Interviewer: The starting design is an antibody Fv against a universal stress protein from Micrococcales.

Target: MSIVVGFLPTPEGAAALEAARREAAAQSTTLVIVNVGSPRHGLHHQEQEEANQAAVEQLEKELRAAGADFRLVHPVGDYDPAEEILKAAEDPQVELIVLGLRRRTPVGKMLLGSTAQRVLLQSDCPVLAVKAHH

Starting design: VH: QVELVQSGAEVKKPGESLKISCKGSGYDFDDSIIGWVRQAPGKGLEWMGIIFIHVDFIRYSPSFQGQVTISADKSISTAYLQWSSLKASDTAMYYCARLDILDYDDPTDYWGQGTLVTVSS VL: DIALTQPASVSGSPGQSITISCTGTSSDVGSIPFVSWYQQHPGKAPKLMIYEVNKRQSGVSNRFSGSKSGNTASLTISGLQAEDEADYYCSSHVAKKRYDVFGGGTKLTVL

Computed backbone of the complex, before any changes:
């Protein structure tokens, strides 16, 4: 039994991870963390990759100290975040995907980011979507 | 609407300290990358460094490493640029810019109005 | 070390097309899809126009286009208008460096 979580070093990514860890601990299941925080075409791309890598290293350290059963997927190069999450969830042992939802301003997208929309539409397993806490 | 409001113009002497601010509103500040840009009078733009607000991750361009401090206070949605000892060569316009933590399809940027810093005897 | 070279100035008449070049001194422009273009009017903050070589930012006119050939990126403005008169900067993520740099800037004059 496994739970896939899409991870970003953002408030919504942290909320998704917290929810996924709670579900995994409750059922003694493996947590599969798909790190998708480094957009290939983003401005300040190298700095974004470094920030994401630092966050992942800290996360791994915390999970090991807690004795968590986890696996880390860290895509490199020119990847599509939704495809990486969906690919990780093709494993028949995966029964849940957990995603963070970015809050939208009145000027921005009103519902879902493009990665979340594609995962929700294309996933064969249940998807738990969470918002950041205030 | 998204706004970045910078602190007002400063006139300083060499050796003085200074901290200028960039306050964001109309968006979730924690979902931000804030960059600082310098423009000396009559000169081009220079990236000084950036901060990822949520994880407090900071990266400086090499010529500014050790010359300034970038920081933020999430509780008041404000980023800072700080000098411990100003030089005449620090005379410039300083901009803050908010970059979304990018959705892979549609990046946006928003800029503060700039803070003019004048350092003279 | 690595610099992005732009012409100091270019000019054109209303309705014409002009091109502004941005040339890297290494492979960072030629092999990297992350060249962006910024417009700056006098006394104003810069504005992102083009990212990832040829993608227009939301709200930017289709008169603005970007391209790359070899180690040179180009910004093309067609149907020049008076409001296009501004400074234009390219910016690129420098390979092996952990930060973006700006080009030297190009002043566009509309005659």
């Amino acid at each position: 039994m496994s739970i896939v979580v899409g991870f970003l070093p953002t408030p919504e990514g942290a909320a998704a991870l917290e929810a996924a860890r709670r579900e995994a601990a409750a059922q003694s299941t493996t947590l599969v963390i798909v790190n998708v925080g480094s957009p290939r075409h983003g401005l300040h791309h190298q700095e974004q990759e470094e920030a994401n890598q630092a966050a992942v290293e800290q996360l791994e350290k915390e999970l090991r100290a807690a004795g968590a059963d986890f696996r880390l997927v860290h895509p490199v190069g020119d990847y599509d975040p939704a495809e990486e999450i969906l690919k990780a969830a093709e494993d028949p042992q995966v029964e849940l995907i957990v995603l963070g939802l970015r809050r939208r301003t009145p000027v921005g997208k009103m519902l879902l980011g493009s990665t979340a929309q594609r995962v929700l539409l294309q996933s064969d397993c249940p998807v738990l979507a969470v918002k950041a806490h205030h | 609407q998204v706004e970045l409001v910078q602190s007002g113009a400063e006139v300083k002497k060499p050796g003085e300290s200074l901290k200028i601010s960039c306050k964001g509103s109309g968006y979730d500040f924690d979902d931000s990358i804030i960059g600082w840009v310098r423009q000396a009078p009559g000169k081009g733009l220079e990236w000084m460094g950036i901060i990822f607000i949520h994880v407090d991750f900071i990266r400086y361009s090499p010529s500014f490493q050790g010359q300034v401090t970038i920081s933020a206070d999430k509780s008041i949605s404000t980023a800072y640029l700080q000098w411990s000892s100003l030089k005449a060569s620090d005379t410039a316009m300083y901009y803050c810019a908010r970059l979304d933590i990018l959705d892979y399809d549609d990046p946006t940027d928003y800029w503060g109005q700039g803070t003019l810093v004048t350092v003279s005897s | 070390d690595i610099a992005l070279t732009q012409p100091a100035s270019v000019s054109g008449s209303p309705g014409q097309s002009i091109t502004i070049s941005c040339t890297g001194t290494s492979s960072d422009v030629g092999s990297i899809p992350f060249v962006s273009w910024y417009q700056q009017h006098p006394g104003k903050a810069p504005k992102l126009m083009i990212y990832e070589v040829n993608k227009r930012q939301s709200g930017v006119s289709n008169r603005f286009s970007g391209s790359k050939s070899g180690n040179t990126a180009s910004l093309t403005i067609s149907g020049l208008q008076a409001e296009d008169e501004a400074d234009y900067y390219c910016s690129s993520h420098v390979a092996k460096k952990r930060y973006d740099v700006f080009g030297g800037g190009t002043k566009l004059t509309v005659l």

How does it sit?

Designer: Every structure and outcome here is computed, with no affinity measurement behind it. H: and L: mark the binder's heavy and light chains, each numbered sequentially; unprefixed residues are the target's.

CDR-H2 lays H:F52 and H:F57 along the helix bearing E47 to A54, while H:H54 meets P9, T10 and P11. Both chains gather around the loop residues L43 and H44, and acidic CDR-H3 residues pair with R102 and K109. This design is the reference until a trial improves on it.

Interviewer: What happens with H:D31->I and H:F52->D?

Designer: Predicted binding is far weaker, with no reliable pose. In the reference, H:D31 touches P11 near the like-charged E12, and H:F52 covers E47, Q48 and A51. Replacing that ring with an acid beside E47 looks unfavorable, but neither edit is isolated.

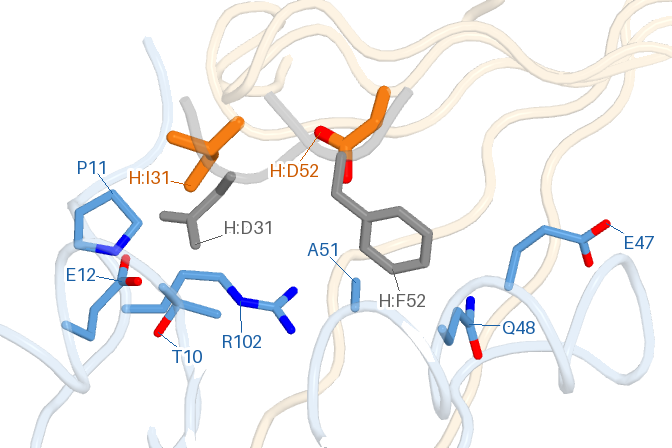
H:D31->I and H:F52->D, with old side chains gray, new ones orange, and target residues including P11, E12 and E47 blue. Here and below, any dashes link polar atoms that lie close in one sampled model; some don't hold up in repeat predictions, and the text doesn't count them.

Interviewer: And H:H54->F with H:L99->G?

Designer: The pair greatly weakens predicted binding. H:F54 adds contact with A14, but glycine gives up leucine's packing on L43 and H44. The pose shifts, and framework residue H:W47 also loses H44.

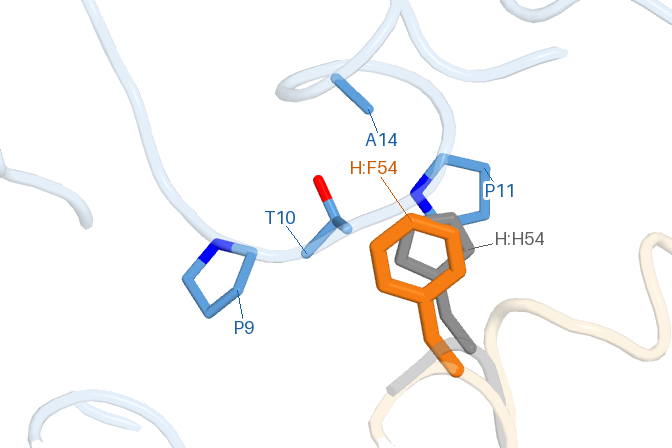
H:H54->F beside P9, T10, P11 and A14.

Interviewer: What about H:D31->I with L:R98->D?

Designer: Predicted binding is again far weaker, and the placement is uncertain. L:R98 in CDR-L3 forms a salt bridge with E50, which aspartate might repel instead. H:D31->I could also contribute.

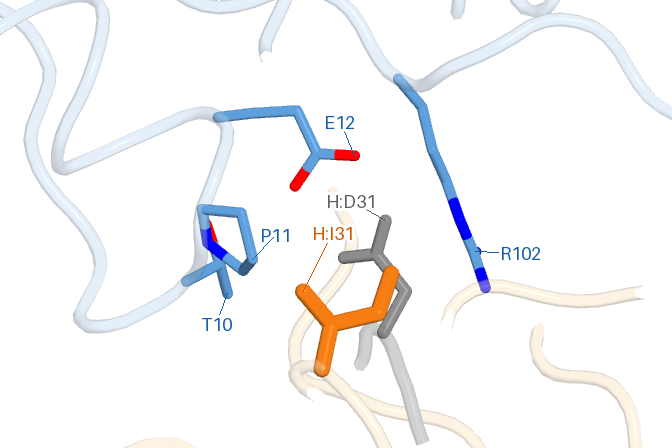
H:D31->I near P11, E12 and R102.

Interviewer: How do H:F52->T and H:F57->R fare?

Designer: They give much weaker predicted binding and no dependable pose. Both original rings lie against the helix around A51, so polar replacements plausibly remove a nonpolar cover.

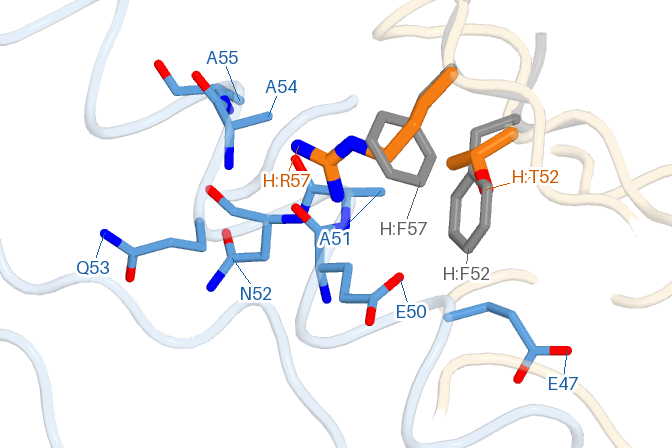
H:F52->T and H:F57->R, overlaid on the earlier pose, near E47, E50, A51 and A54.

Interviewer: What does L:E52->W do?

Designer: On its own, it makes predicted binding far weaker. The CDR-L2 glutamate rests against H41. Tryptophan may be too bulky or too nonpolar there, though no trustworthy pose shows which.

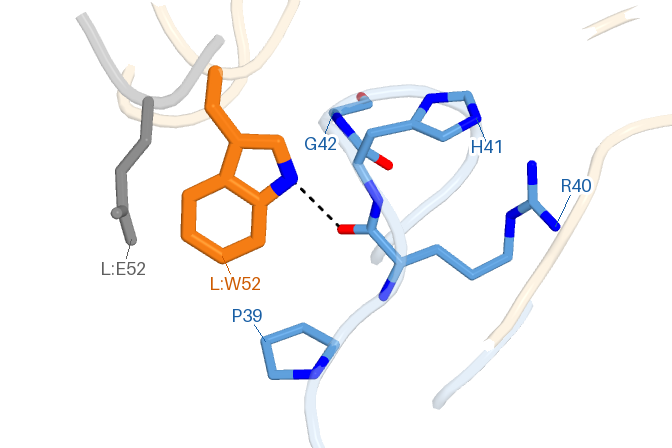
L:E52->W beside R40, H41 and G42.

Interviewer: And H:H54->N with L:F34->T?

Designer: Predicted binding weakens sharply, leaving the pose unresolved. H:H54 hydrogen-bonds to the T10 backbone, and L:F34 in CDR-L1 leans on H45. Both edits replace rings with smaller polar groups, which probably cover less surface.

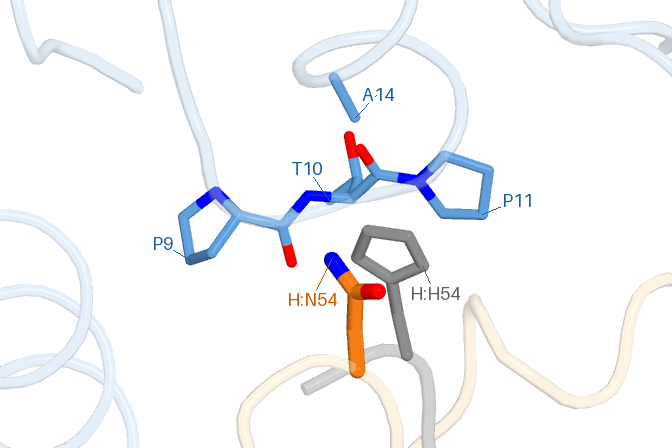
H:H54->N near P9, T10 and P11.

Interviewer: What about H:H54->F alone?

Designer: Predicted binding is stronger, and this becomes the reference. Phenylalanine gives up the hydrogen bond but keeps P9, T10 and P11 and reaches A14, a largely nonpolar patch that seems to suit it. H:V2 also gains P106. This points to H:L99->G as the liability in the earlier pair.

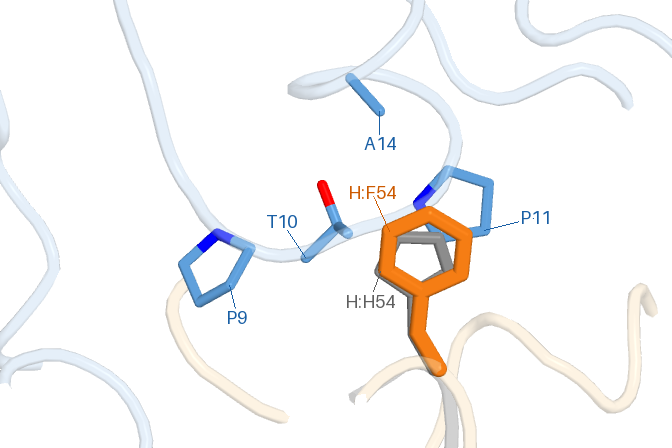
H:H54->F with P9, T10, P11 and A14.

Interviewer: What follows from H:I33->L and L:D100->K?

Designer: Much weaker predicted binding. H:L33 touches H44 where isoleucine touches Q48, and lysine turns a like-charge approach to E47 into a salt bridge. However, the pose moves, and H:W47 and H:I50 both lose H44. The new charge pair apparently cannot repay that disruption.

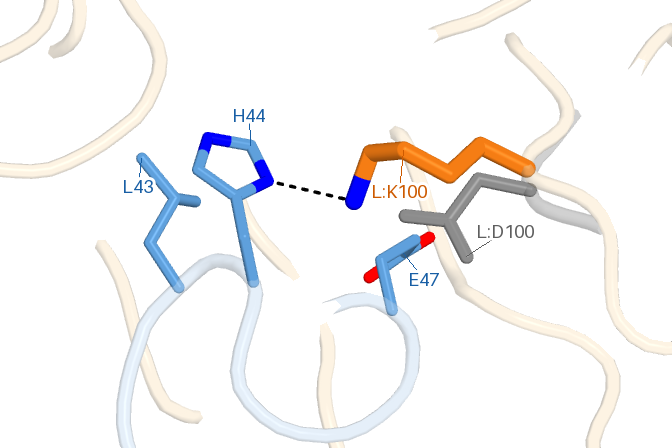
L:D100->K near L43, H44 and E47, with the old binder overlaid on the new pose.

Interviewer: And H:I50->P?

Designer: Predicted binding is weaker. Isoleucine touches H44 and E47, whereas proline keeps only E47. Lost H44 packing is a likely cost, and proline may also strain the backbone.

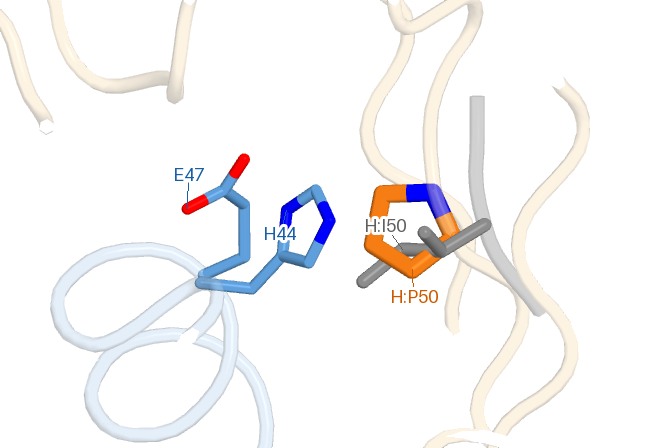
H:I50->P beside H44 and E47.

Interviewer: How about H:L99->Y with L:A95->N?

Designer: Predicted binding is about unchanged, so the reference stays. Tyrosine trades leucine's H44 contact for L43, while asparagine turns a glancing contact with Q46 into a hydrogen bond. Gains and losses may cancel.

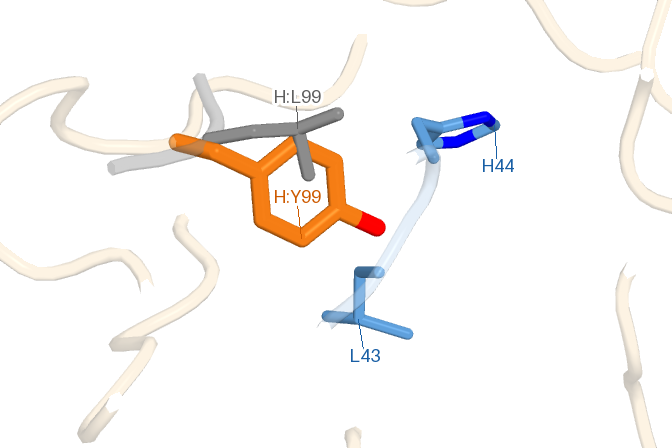
H:L99->Y beside L43 and H44.

Interviewer: What do L:H93->Y and L:Y99->F do?

Designer: They strengthen predicted binding, and both join the reference. L:Y93 keeps Q46 and adds E47. L:F99 settles against H44 and E47, where tyrosine only grazes E47. Elsewhere, H:Y104 gains R102. Broader aromatic packing from CDR-L3 may explain the result, though the credit cannot be divided.

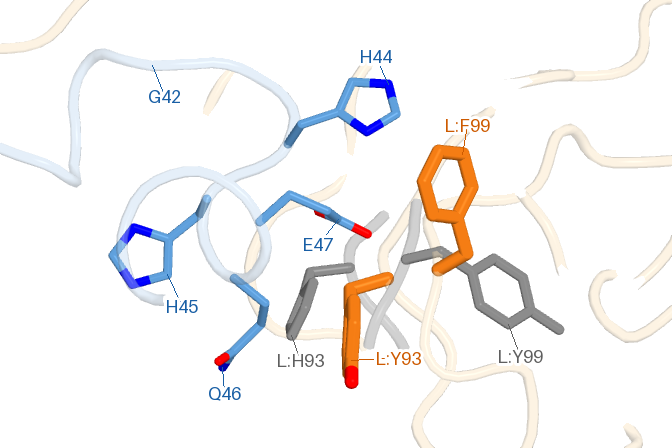
L:H93->Y and L:Y99->F near H44, Q46 and E47.

Interviewer: And H:D28->Y with H:I33->S?

Designer: Predicted binding holds about level, and neither is kept. Tyrosine exchanges a hydrogen bond to H134 for packing on R103, T105 and P106. The smaller serine lets go of Q48, and contacts elsewhere with P11, R102 and T115 disappear, perhaps offsetting that gain.

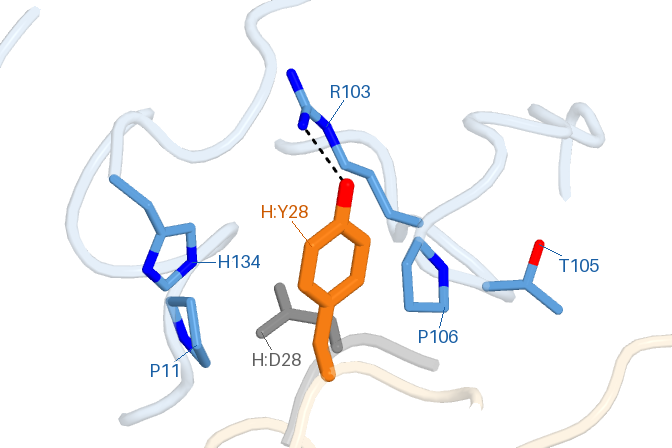
H:D28->Y with R103, T105, P106 and H134.

Interviewer: What happens with L:D100->M?

Designer: Predicted binding becomes far weaker. Methionine touches L43 and H44 and removes the acid near E47, but the backbone hydrogen bond to E47 goes. H:W47, H:I50 and L:F99 all lose H44. As the lysine trial also suggests, aspartate may keep H44 seated among its neighbors.

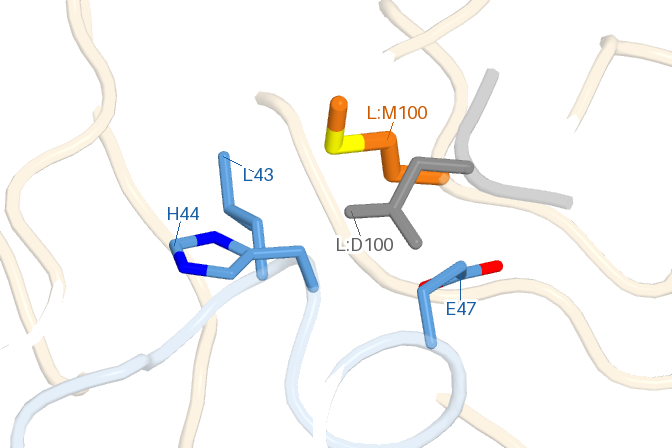
L:D100->M beside L43, H44 and E47.

Interviewer: How do H:L99->M and H:L102->F fare?

Designer: Together they give stronger predicted binding and become the reference. Flexible methionine reaches L43 as well as H44. Where H:L102 touches only P39, phenylalanine contacts L8, P9, T10, Q48 and N52, with a backbone hydrogen bond to Q48. CDR-H3 also gains salt bridges to K109, while some R102 and T115 contacts go. Bridging loop and helix plausibly helps, but either edit may contribute.

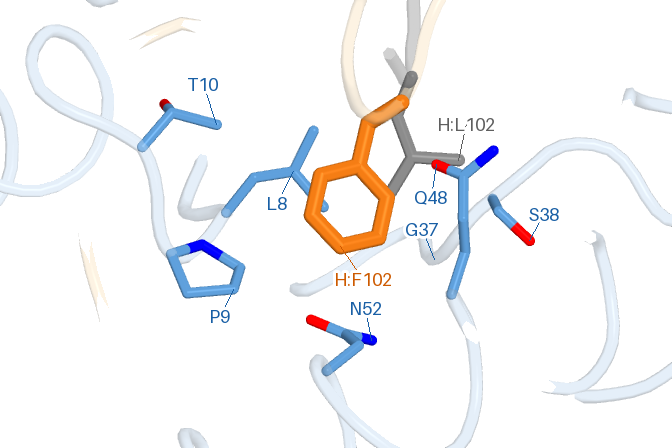
H:L102->F among L8, P9, T10, Q48 and N52.

Interviewer: What about H:F102->I with L:R98->L?

Designer: That weakens predicted binding. Isoleucine leaves the ring's site and only brushes S38, H41 and R102, and the K109 salt bridges vanish. L:R98 and its replacement both merely skim E47, so losing the ring is the likelier cause.

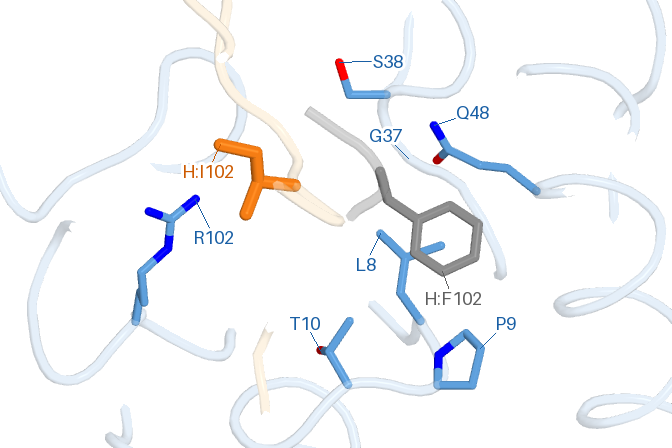
H:F102->I near P9, T10, S38, Q48 and R102.

Interviewer: And H:D100->N?

Designer: Predicted binding stays much the same, so the reference stands. Neutral asparagine loses the K109 salt bridge and hardly reaches Q48, and H:D103 loses its bridge too. New contacts, including a salt bridge from H:D31 to R102, may compensate.

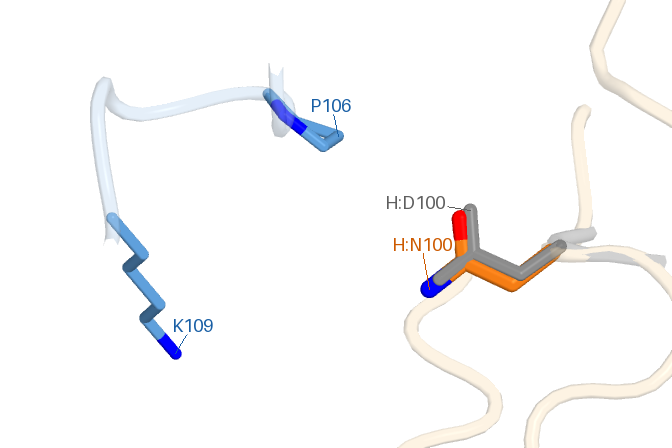
H:D100->N near P106 and K109.

Interviewer: Which design comes out best overall?

Designer: The one carrying H:H54->F, H:L99->M, H:L102->F, L:H93->Y and L:Y99->F. Its predicted binding is far stronger than the starting design's, and its interface is modelled with confidence.

Final design: VH: QVELVQSGAEVKKPGESLKISCKGSGYDFDDSIIGWVRQAPGKGLEWMGIIFIFVDFIRYSPSFQGQVTISADKSISTAYLQWSSLKASDTAMYYCARMDIFDYDDPTDYWGQGTLVTVSS VL: DIALTQPASVSGSPGQSITISCTGTSSDVGSIPFVSWYQQHPGKAPKLMIYEVNKRQSGVSNRFSGSKSGNTASLTISGLQAEDEADYYCSSYVAKKRFDVFGGGTKLTVL

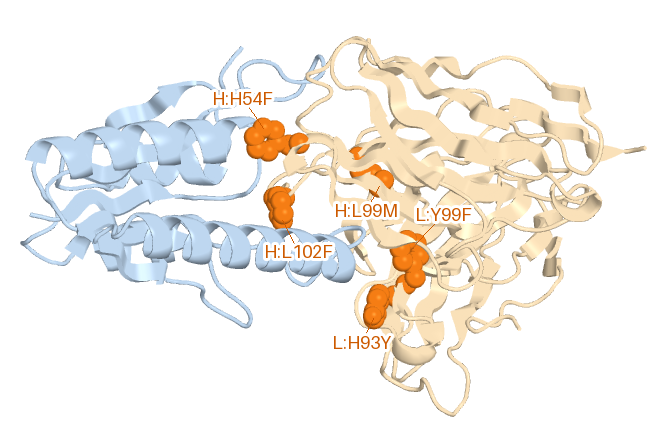
The final complex, with the target pale blue, the binder pale orange, and side chains that differ from the start as orange spheres.

Interviewer: What does this target want from a binder?

Designer: The predictions favor aromatic packing on neighboring surfaces. H:F54 and H:F102 cover the patch around P9 and T10, while H:F52, H:F57, L:Y93 and L:F99 line the helix from Q46 to A54. Among these, only H:F54 has its benefit isolated by a single edit.

They also favor keeping H44 enclosed by H:W47, H:I50, a sizeable hydrophobic residue such as H:M99, and the short acid L:D100, despite its closeness to E47. Beside H41, L:E52 is much preferred to tryptophan. The K109 salt bridges appear more exchangeable.

They argue against swapping interface rings for small or charged residues, putting glycine or proline beside H44, and relieving an apparent charge clash at the expense of the packing around that histidine.